Mutations in a minibinder against a 4'-phosphopantetheinyl transferase superfamily protein

The starting design, an 83-residue minibinder, laid a short strand and two helices against a 4'-phosphopantetheinyl transferase superfamily protein from an Armatimonadota bacterium. All structures and binding outcomes here were computed, not measured.

Target sequence: MVMLNSINIDDSEIHVWLADLDTLSAYNLLDGRRFEDILPNEVLLKATHRRTIEMQSRYIAAQASLRIVIARYLDTDPAALTLNYSKKGKPFLAFGTLGFNLSDSYGLAAVAVANNKKVGVDIEQVRQNIDCMKIARRRFRSEEADNLSAFTGDRLTREFFRLWVRKEAYLKAIGSGISGGLDCRVDNVEGWTIVNLDIGDNFAAAVAADAPELVPKLFSLI

Starting binder sequence: MDIIMIPISPAVLIMLLEFREFRKGLSEDLKKKLMKKLMRLLRRYDDNELSDEEFIAIFKQILKEFEEAAEDEDDDDDEDEDD

Predicted structure:
């Protein structure tokens, strides 16, 4: 047995894996296996609920990416990995302390990993056809919407999505339901790291975990 | 082709995201050829043979070559389905 490629994670780190789901679906295998061959039948069944073949392929690639990433830290075969699910559908390990979370948007997935922590990640394509101030006034804190109103054009849109993904990452990390909560505070939250990731201007992404001053490290799965 | 799992800088990641958009404009033959070249380049990067700047420079040259190849296909040359 060769264990040369297992990945260690320091308690001060958050690892964030980026995956282009369309490239993975079209061109890549795991040791000669298709992604469908490493996923349990129940996950494959859920994939059929997506409306298009493209959406199904992205779902399969995202679920496989999650398992491939986790398995590397546990030094196991992704096909042998067993995930449990919360009532809201958040996956977790039945044993062990590895925290993780998955998000995807427009065919790009992010998987965040942290040792012995609650962790959340969110990624969104920055979309120009959204009335950011209307949403901010309705969903965010009034002081946050006021701060955003100082920006215009492309900068306003980028700053809106940067805040949006920080809130979503935090809410996913604490495990609250999706029904509301975007008026949560995400600046200077005691005992937490909540930060945007530097991945260019076309996407916004953020990671959150329940320890202060964690350092994000970026990885690619391709 | 088998997946690669590598640590990556923001600069290299941003380049890979630009690749997503670039490849949408290519024929299926060119997409396959481009992906093979990318995977070989990524393995050199993973093996620490290339700095971020060297990776980016080589990848930009590869993209330019494929942009030119795509233009040649558009010049009404239907013999472009070579492997």
């Amino acid at each position: 047995m060769v264990m040369l490629n297992s990945i260690n994670i320091d308690d001060s780190e958050i690892h964030v894996w980026l995956a282009d789901l369309d490239t993975l679906s079209a061109y890549n295998l795991l040791d000669g296996r298709r992604f469908e061959d490493i996923l349990p039948n129940e996950v494959l069944l859920k994939a059929t609920h997506r409306r298009t073949i493209e959406m199904q392929s992205r779902y399969i690639a995202a679920q496989a990416s999650l398992r491939i990433v986790i398995a590397r830290y546990l030094d196991t075969d992704p096909a042998a990995l067993t995930l449990n699910y919360s009532k809201k559908g958040k996956p977790f390990l039945a044993f062990g302390t590895l925290g993780f979370n998955l998000s995807d948007s427009y065919g790009l997935a992010a998987v965040a990993v942290a040792n012995n922590k609650k962790v959340g990640v969110d990624i969104e394509q920055v979309r120009q056809n959204i009335d950011c101030m209307k949403i901010a006034r309705r969903r965010f804190r009034s002081e946050e919407a006021d701060n955003l109103s100082a920006f215009t054009g492309d900068r306003l849109t980028r700053e809106f999505f940067r805040l949006w993904v920080r809130k979503e990452a935090y809410l996913k990390a604490i495990g609250s339901g999706i029904s509301g909560g975007l008026d949560c505070r995400v600046d200077n939250v005691e005992g937490w790291t909540i930060v945007n990731l530097d991945i260019g201007d076309n996407f916004a992404a953020a990671v959150a975990a329940d320890a202060p001053e964690l350092v994000p490290k970026l990885f690619s799965l391709i | 082709m088998d997946i690669i799992m590598i640590p990556i800088s923001p600069a290299v990641l941003i380049m890979l995201l630009e690749f997503r958009e670039f490849r949408k404009g290519l024929s299926e033959d060119l997409k396959k050829k481009l992906m093979k070249k990318l995977m070989r380049l990524l393995r050199r990067y993973d093996d620490n043979e290339l700095s971020d700047e060297e990776f980016i420079a080589i990848f930009k040259q590869i993209l330019k070559e494929f942009e030119e190849a795509a233009e040649d296909e558009d010049d009404d040359d239907d013999e472009d389905e070579d492997d």

The binder's strand paired with the target's last strand, from Leu218 to Ile222, while its N-terminus followed the target loop around Leu29. Its first helix covered a hydrophobic patch and reached target Asp20 and Asp22, and its second lay against target Thr23, Tyr27 and Ile222.

The first mutant, p.Asp2Pro/p.Lys32Phe, replaced an aspartate hydrogen-bonded to the backbone of target Asp31 and Gly32, and a second-helix lysine that grazed target Tyr27. It was predicted to perform on par with the starting design, which was retained. Phe32 packed against Tyr27 but Pro2 lost the hydrogen bonds, changes that may have cancelled out.

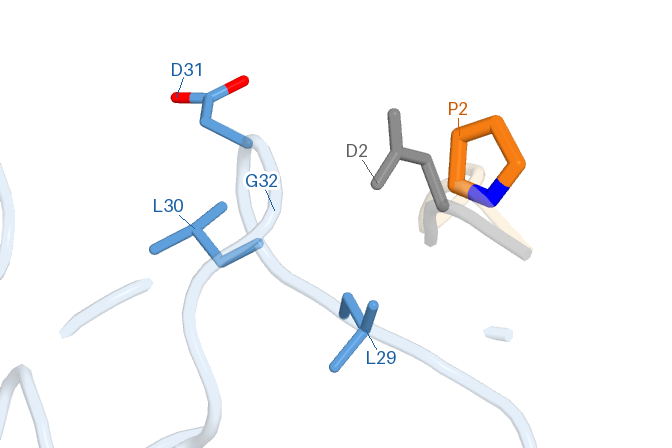
Mutation p.Asp2Pro near target Asp31 and Gly32, with the old side chain gray, the new one orange and target residues blue. Throughout, dashed lines are the polar contacts of just the one model drawn; the text follows the consensus of the predictions, so the two can differ.

Mutation p.Ile6Met altered a strand residue whose backbone paired with target Ser220. The binder was expected to bind more tightly, and this mutant became the running best. Met6 kept the pairing and binder Arg23 gained packing against target Thr23, but the contacts did not clearly explain the improvement.

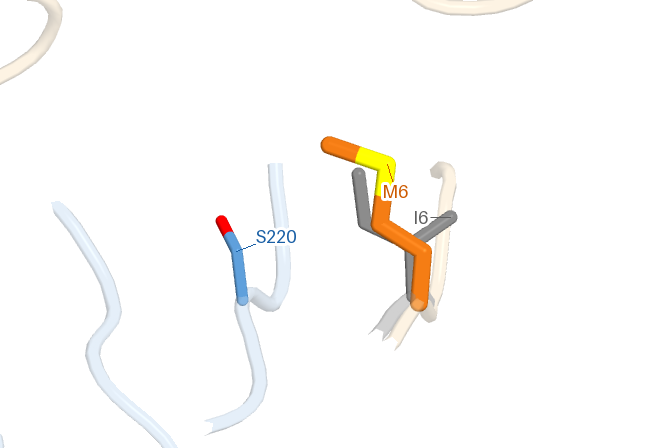
Mutation p.Ile6Met beside target Ser220.

Mutation p.Pro7Glu replaced a strand proline resting on target Phe219. The computed verdict was neutral, and proline stayed. Glu7 kept that contact and formed a salt bridge with target Lys217, perhaps offset by packing lost at binder Leu16 and Arg23.

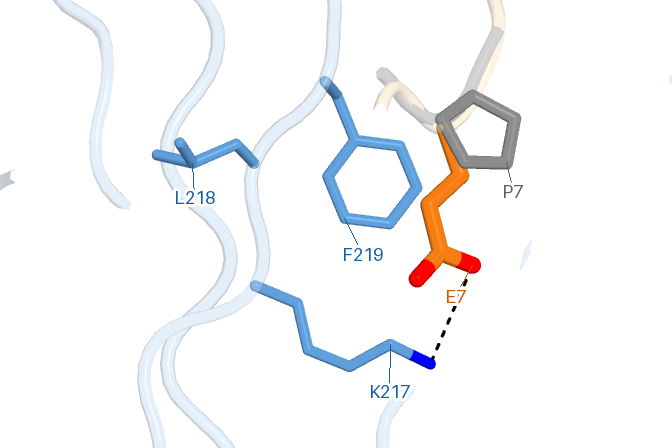
Mutation p.Pro7Glu with target Lys217 and Phe219.

In the first helix, p.Arg20Ile replaced an arginine that formed salt bridges with target Asp20 and Asp22 and a hydrogen bond to the target Tyr106 backbone. The modelled mutant bound far less favorably than the running best. It could not be placed reliably, probably because a short, nonpolar side chain cannot serve this acidic patch.

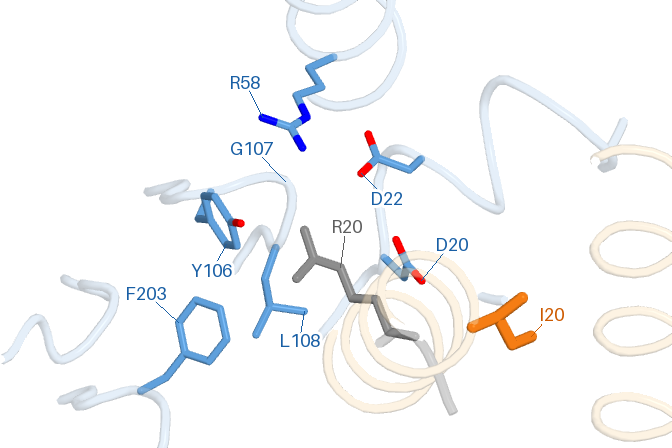
Mutation p.Arg20Ile laid onto the earlier pose, near target Asp20, Asp22 and Tyr106.

Mutant p.Ile4Leu/p.Leu42Phe changed two neighbors of target Ile222, one bonded to it through the strand backbone and one packed against it from the second helix. The pair greatly hurt predicted binding. Both contacts survived, but binder Met1 lost its backbone hydrogen bonds, suggesting that one or both mutations disturbed the N-terminus.

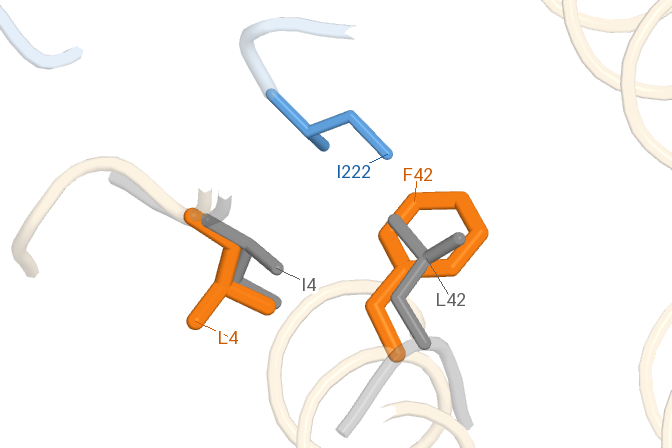
Mutations p.Ile4Leu/p.Leu42Phe around target Ile222.

Mutation p.Met1Leu replaced the terminal residue, which lay against target Tyr27 and made backbone hydrogen bonds with Tyr27 and Leu29. It was predicted to be strongly affinity-reducing. Leu1 found no lasting contact, and binder Asp2 and Ile3 also lost hydrogen bonding. Unbranched methionine may fit against the tyrosine in a way that keeps the backbone aligned.

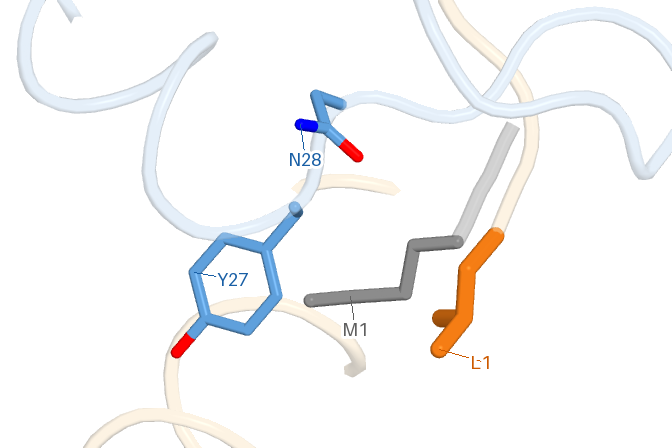
Mutation p.Met1Leu beside target Tyr27 and Asn28.

Mutation p.Met5Leu changed a strand side chain nestled among target Trp17, Ile68, Val69, Arg72 and Leu221. The mutant was predicted to perform far worse than the running best. Leu5 touched target Leu4 instead of Val69, and binder Ile3 lost target Ile68. The pocket seemed to need methionine's slender shape as well as its hydrophobicity.

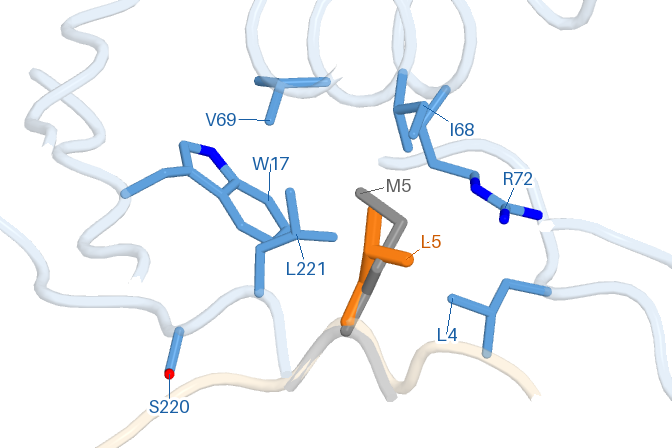
Mutation p.Met5Leu among target Leu4, Trp17, Ile68 and Val69.

Mutant p.Ile3Ala/p.Ile4Leu changed a loop residue packed against target Asn28, Leu30, Ile68, Leu221 and Ile222, along with its neighbor paired to Ile222. The binder was expected to bind much less tightly. Both positions kept their backbone bonds, but Ala3 lost the packing and binder Met1 its hydrogen bonds. An emptied hydrophobic site was a plausible cause, although p.Ile4Leu could have contributed.

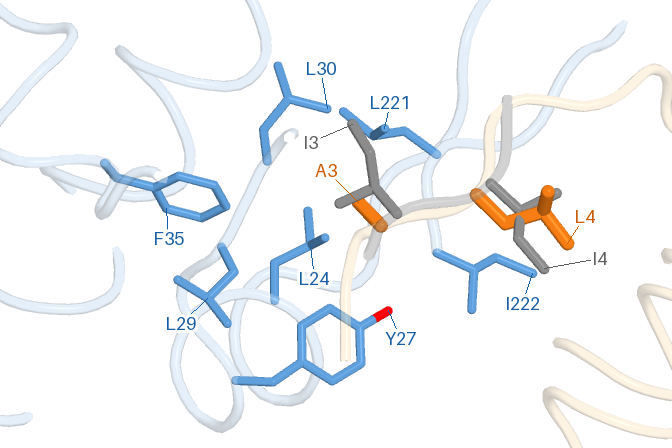
Mutations p.Ile3Ala/p.Ile4Leu near target Leu30, Leu221 and Ile222.

Mutant p.Met1Trp/p.Pro7Tyr put aromatic rings at positions touching target Tyr27 and Phe219. The computed verdict was a large loss. Those contacts remained and Tyr7 reached target Lys217, but Trp1 lacked the backbone hydrogen bonds and binder Ile3 lost much of its packing, suggesting a loosened N-terminus.

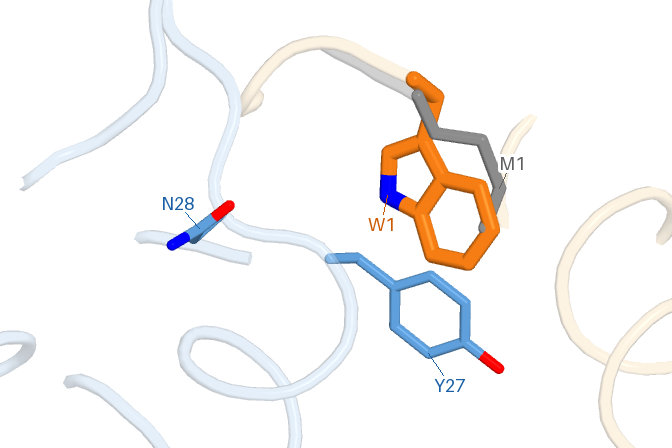
Mutation p.Met1Trp beside target Tyr27 and Asn28.

Mutant p.Leu16Glu/p.Leu17Trp replaced first-helix leucines that touched target Ile222 and Leu108, respectively. In the modelled complex it bound far less favorably than the running best. No dependable arrangement emerged, and a buried charge, an oversized ring or both could have been responsible.

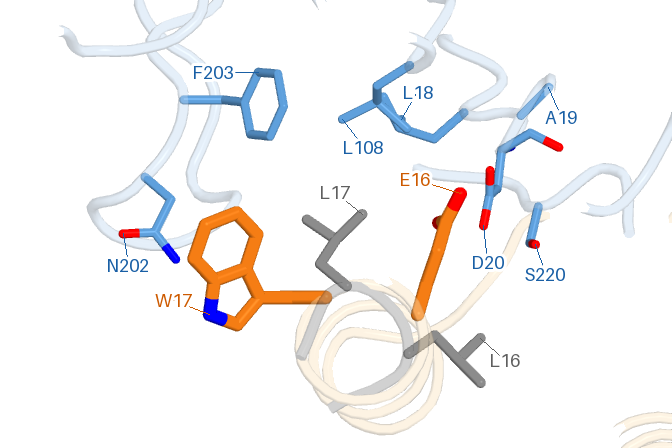
Mutations p.Leu16Glu/p.Leu17Trp laid onto the earlier pose, near target Leu18, Leu108 and Phe203.

Mutation p.Arg23Glu reversed the charge of a first-helix residue that, in the running best, formed a salt bridge with target Asp20 and a hydrogen bond with target Thr23. This hurt predicted binding. Glu23 only brushed target Thr23 and Tyr27, and was probably repelled by the nearby aspartates.

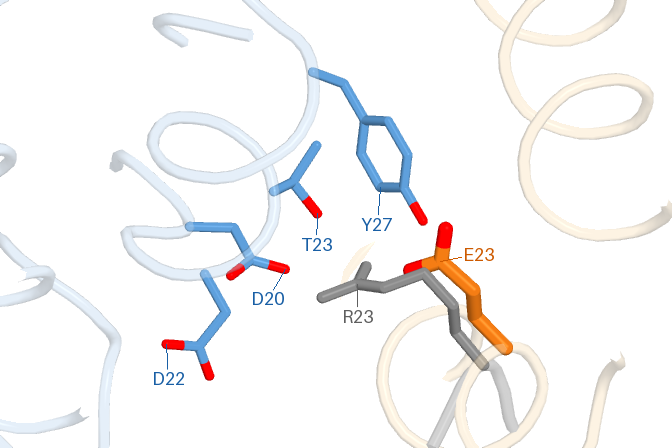
Mutation p.Arg23Glu with target Asp20, Asp22 and Thr23.

Mutant p.Asp2Trp/p.Arg23Tyr replaced the same arginine and the aspartate bonded to the backbone of target Asp31 and Gly32. The prediction marked it as strongly affinity-reducing. Its placement was uncertain, so lost polar contacts at either site remained only a possible explanation.

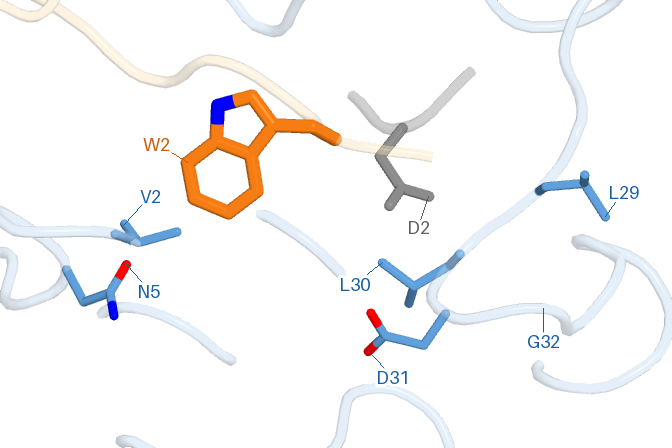
Mutation p.Asp2Trp near target Asp31 and Gly32.

Mutation p.Met5Trp changed the residue in the pocket lined by target Trp17, Ile68 and Val69. The mutant was predicted to perform far worse than the running best. It yielded no trustworthy complex, presumably because the rigid indole did not fit where flexible methionine had.

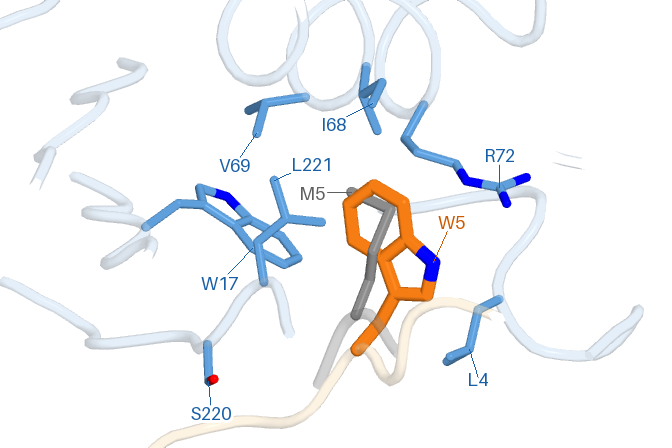
Mutation p.Met5Trp among target Trp17, Ile68, Val69 and Arg72.

Mutant p.Leu13Ala/p.Lys32Leu replaced a first-helix leucine packed against target Leu18 and Ile199, and the lysine grazing target Tyr27. The binder was expected to bind more tightly, and both mutations joined p.Ile6Met in the running best. Ala13 made only faint contact, while binder Leu17 reached Ile199 and Leu32 packed against Tyr27. Either a resettled helix or better nonpolar cover of the tyrosine could explain the gain.

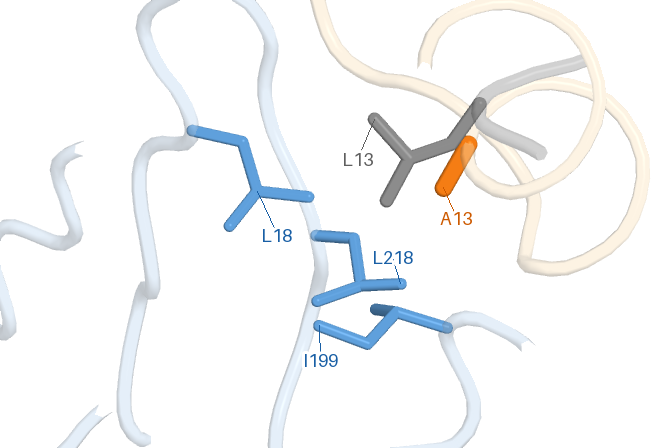
Mutation p.Leu13Ala near target Leu18, Ile199 and Leu218.

Mutant p.Leu17Ser/p.Lys31Ile changed the leucine now touching target Leu108 and Ile199, and a second-helix lysine at the edge of target Tyr27. The computed verdict was a large loss. Ile31 packed against Tyr27, but Ser17 held no stable contact and binder Ile3 lost some packing. A small polar residue probably suited the hydrophobic patch poorly, though its effect was not isolated.

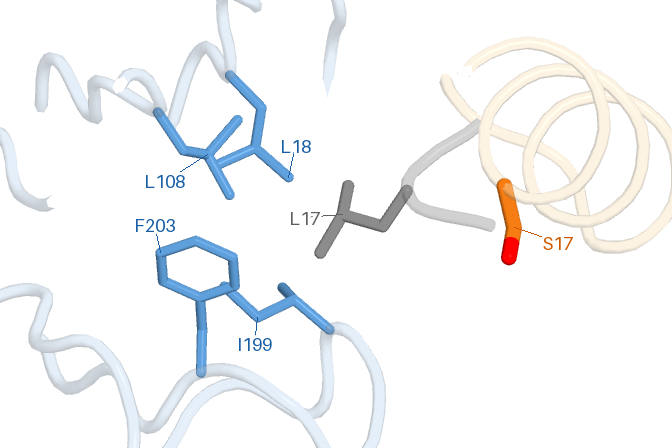
Mutation p.Leu17Ser near target Leu108 and Ile199.

Mutant p.Ile4Phe/p.Leu42Lys altered the strand and helix residues that met target Ile222. The modelled mutant bound far less favorably than the running best. Lys42 still touched Ile222, but the binder shifted, Phe4 lost its backbone pairing, and binder Met1 and Asp2 lost hydrogen bonds. Either mutation might have unseated the strand.

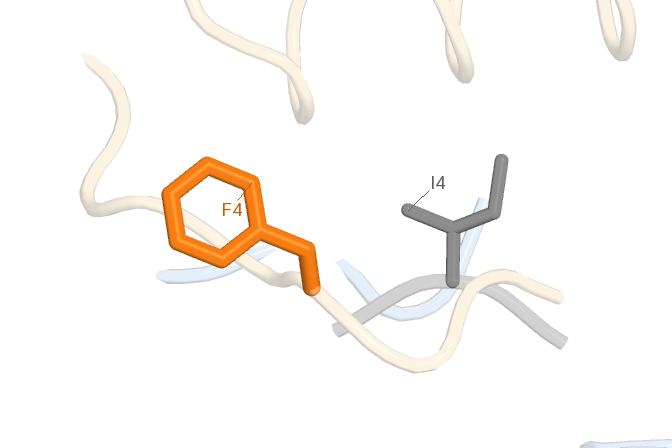
Mutation p.Ile4Phe with the old binder laid onto the new pose and no target residue close enough to draw.

Mutant p.Met1Pro/p.Ala13Leu replaced the methionine bonded to target Tyr27 and Leu29, and restored leucine where alanine skimmed target Leu18, Ile199 and Leu218. The combination hurt predicted binding. Leu13 regained its packing, while Pro1 touched Tyr27 without the backbone bonds. Proline's constrained backbone, the reversion or both may have been responsible.

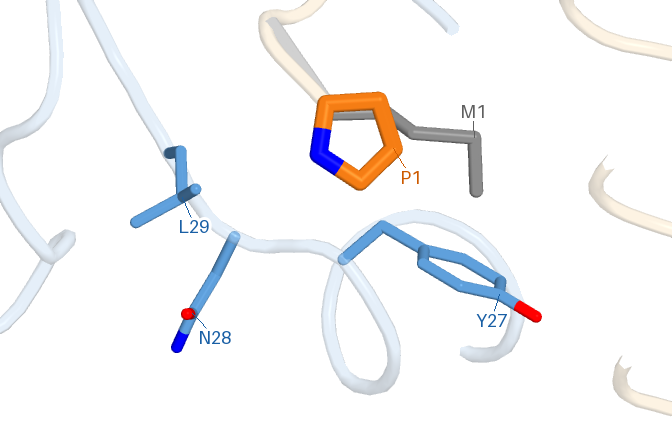
Mutation p.Met1Pro beside target Tyr27, Asn28 and Leu29.

The best design overall was p.Ile6Met/p.Leu13Ala/p.Lys32Leu, which had a confidently modelled interface and was predicted to bind far better than the starting design.

Final binder sequence: MDIIMMPISPAVAIMLLEFREFRKGLSEDLKLKLMKKLMRLLRRYDDNELSDEEFIAIFKQILKEFEEAAEDEDDDDDEDEDD

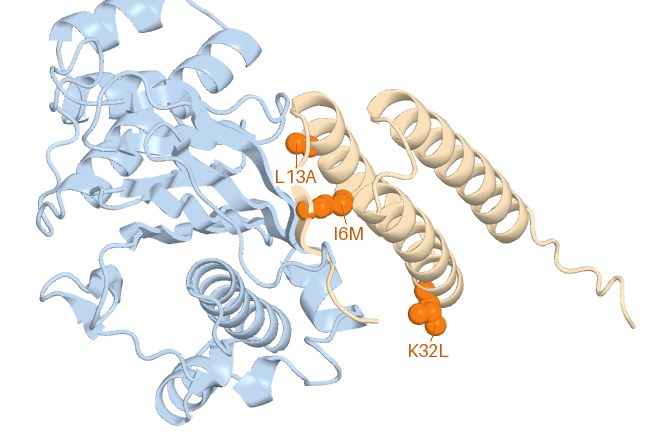
The final complex, with the target pale blue, the binder pale orange and the side chains of p.Ile6Met/p.Leu13Ala/p.Lys32Leu as orange spheres.

The predictions favored a binder whose N-terminus hydrogen-bonded along target Tyr27 to Gly32, and whose residues 4, 6 and 8 paired with the target's last strand. Methionine was preferred at binder positions 1, 5 and 6, with isoleucine retained at 3 and 4. In the helices, they favored arginines at 20 and 23 near the target's acidic patch and, on evidence from paired mutations only, leucine at 17 on the hydrophobic patch and a small residue at 13 combined with leucine at 32. They argued against even a conservative leucine at 1 or 5, a bulky ring at 5, a nonpolar replacement at 20, a negative charge at 23, and added side-chain contacts that came at the cost of the N-terminal backbone hydrogen bonds.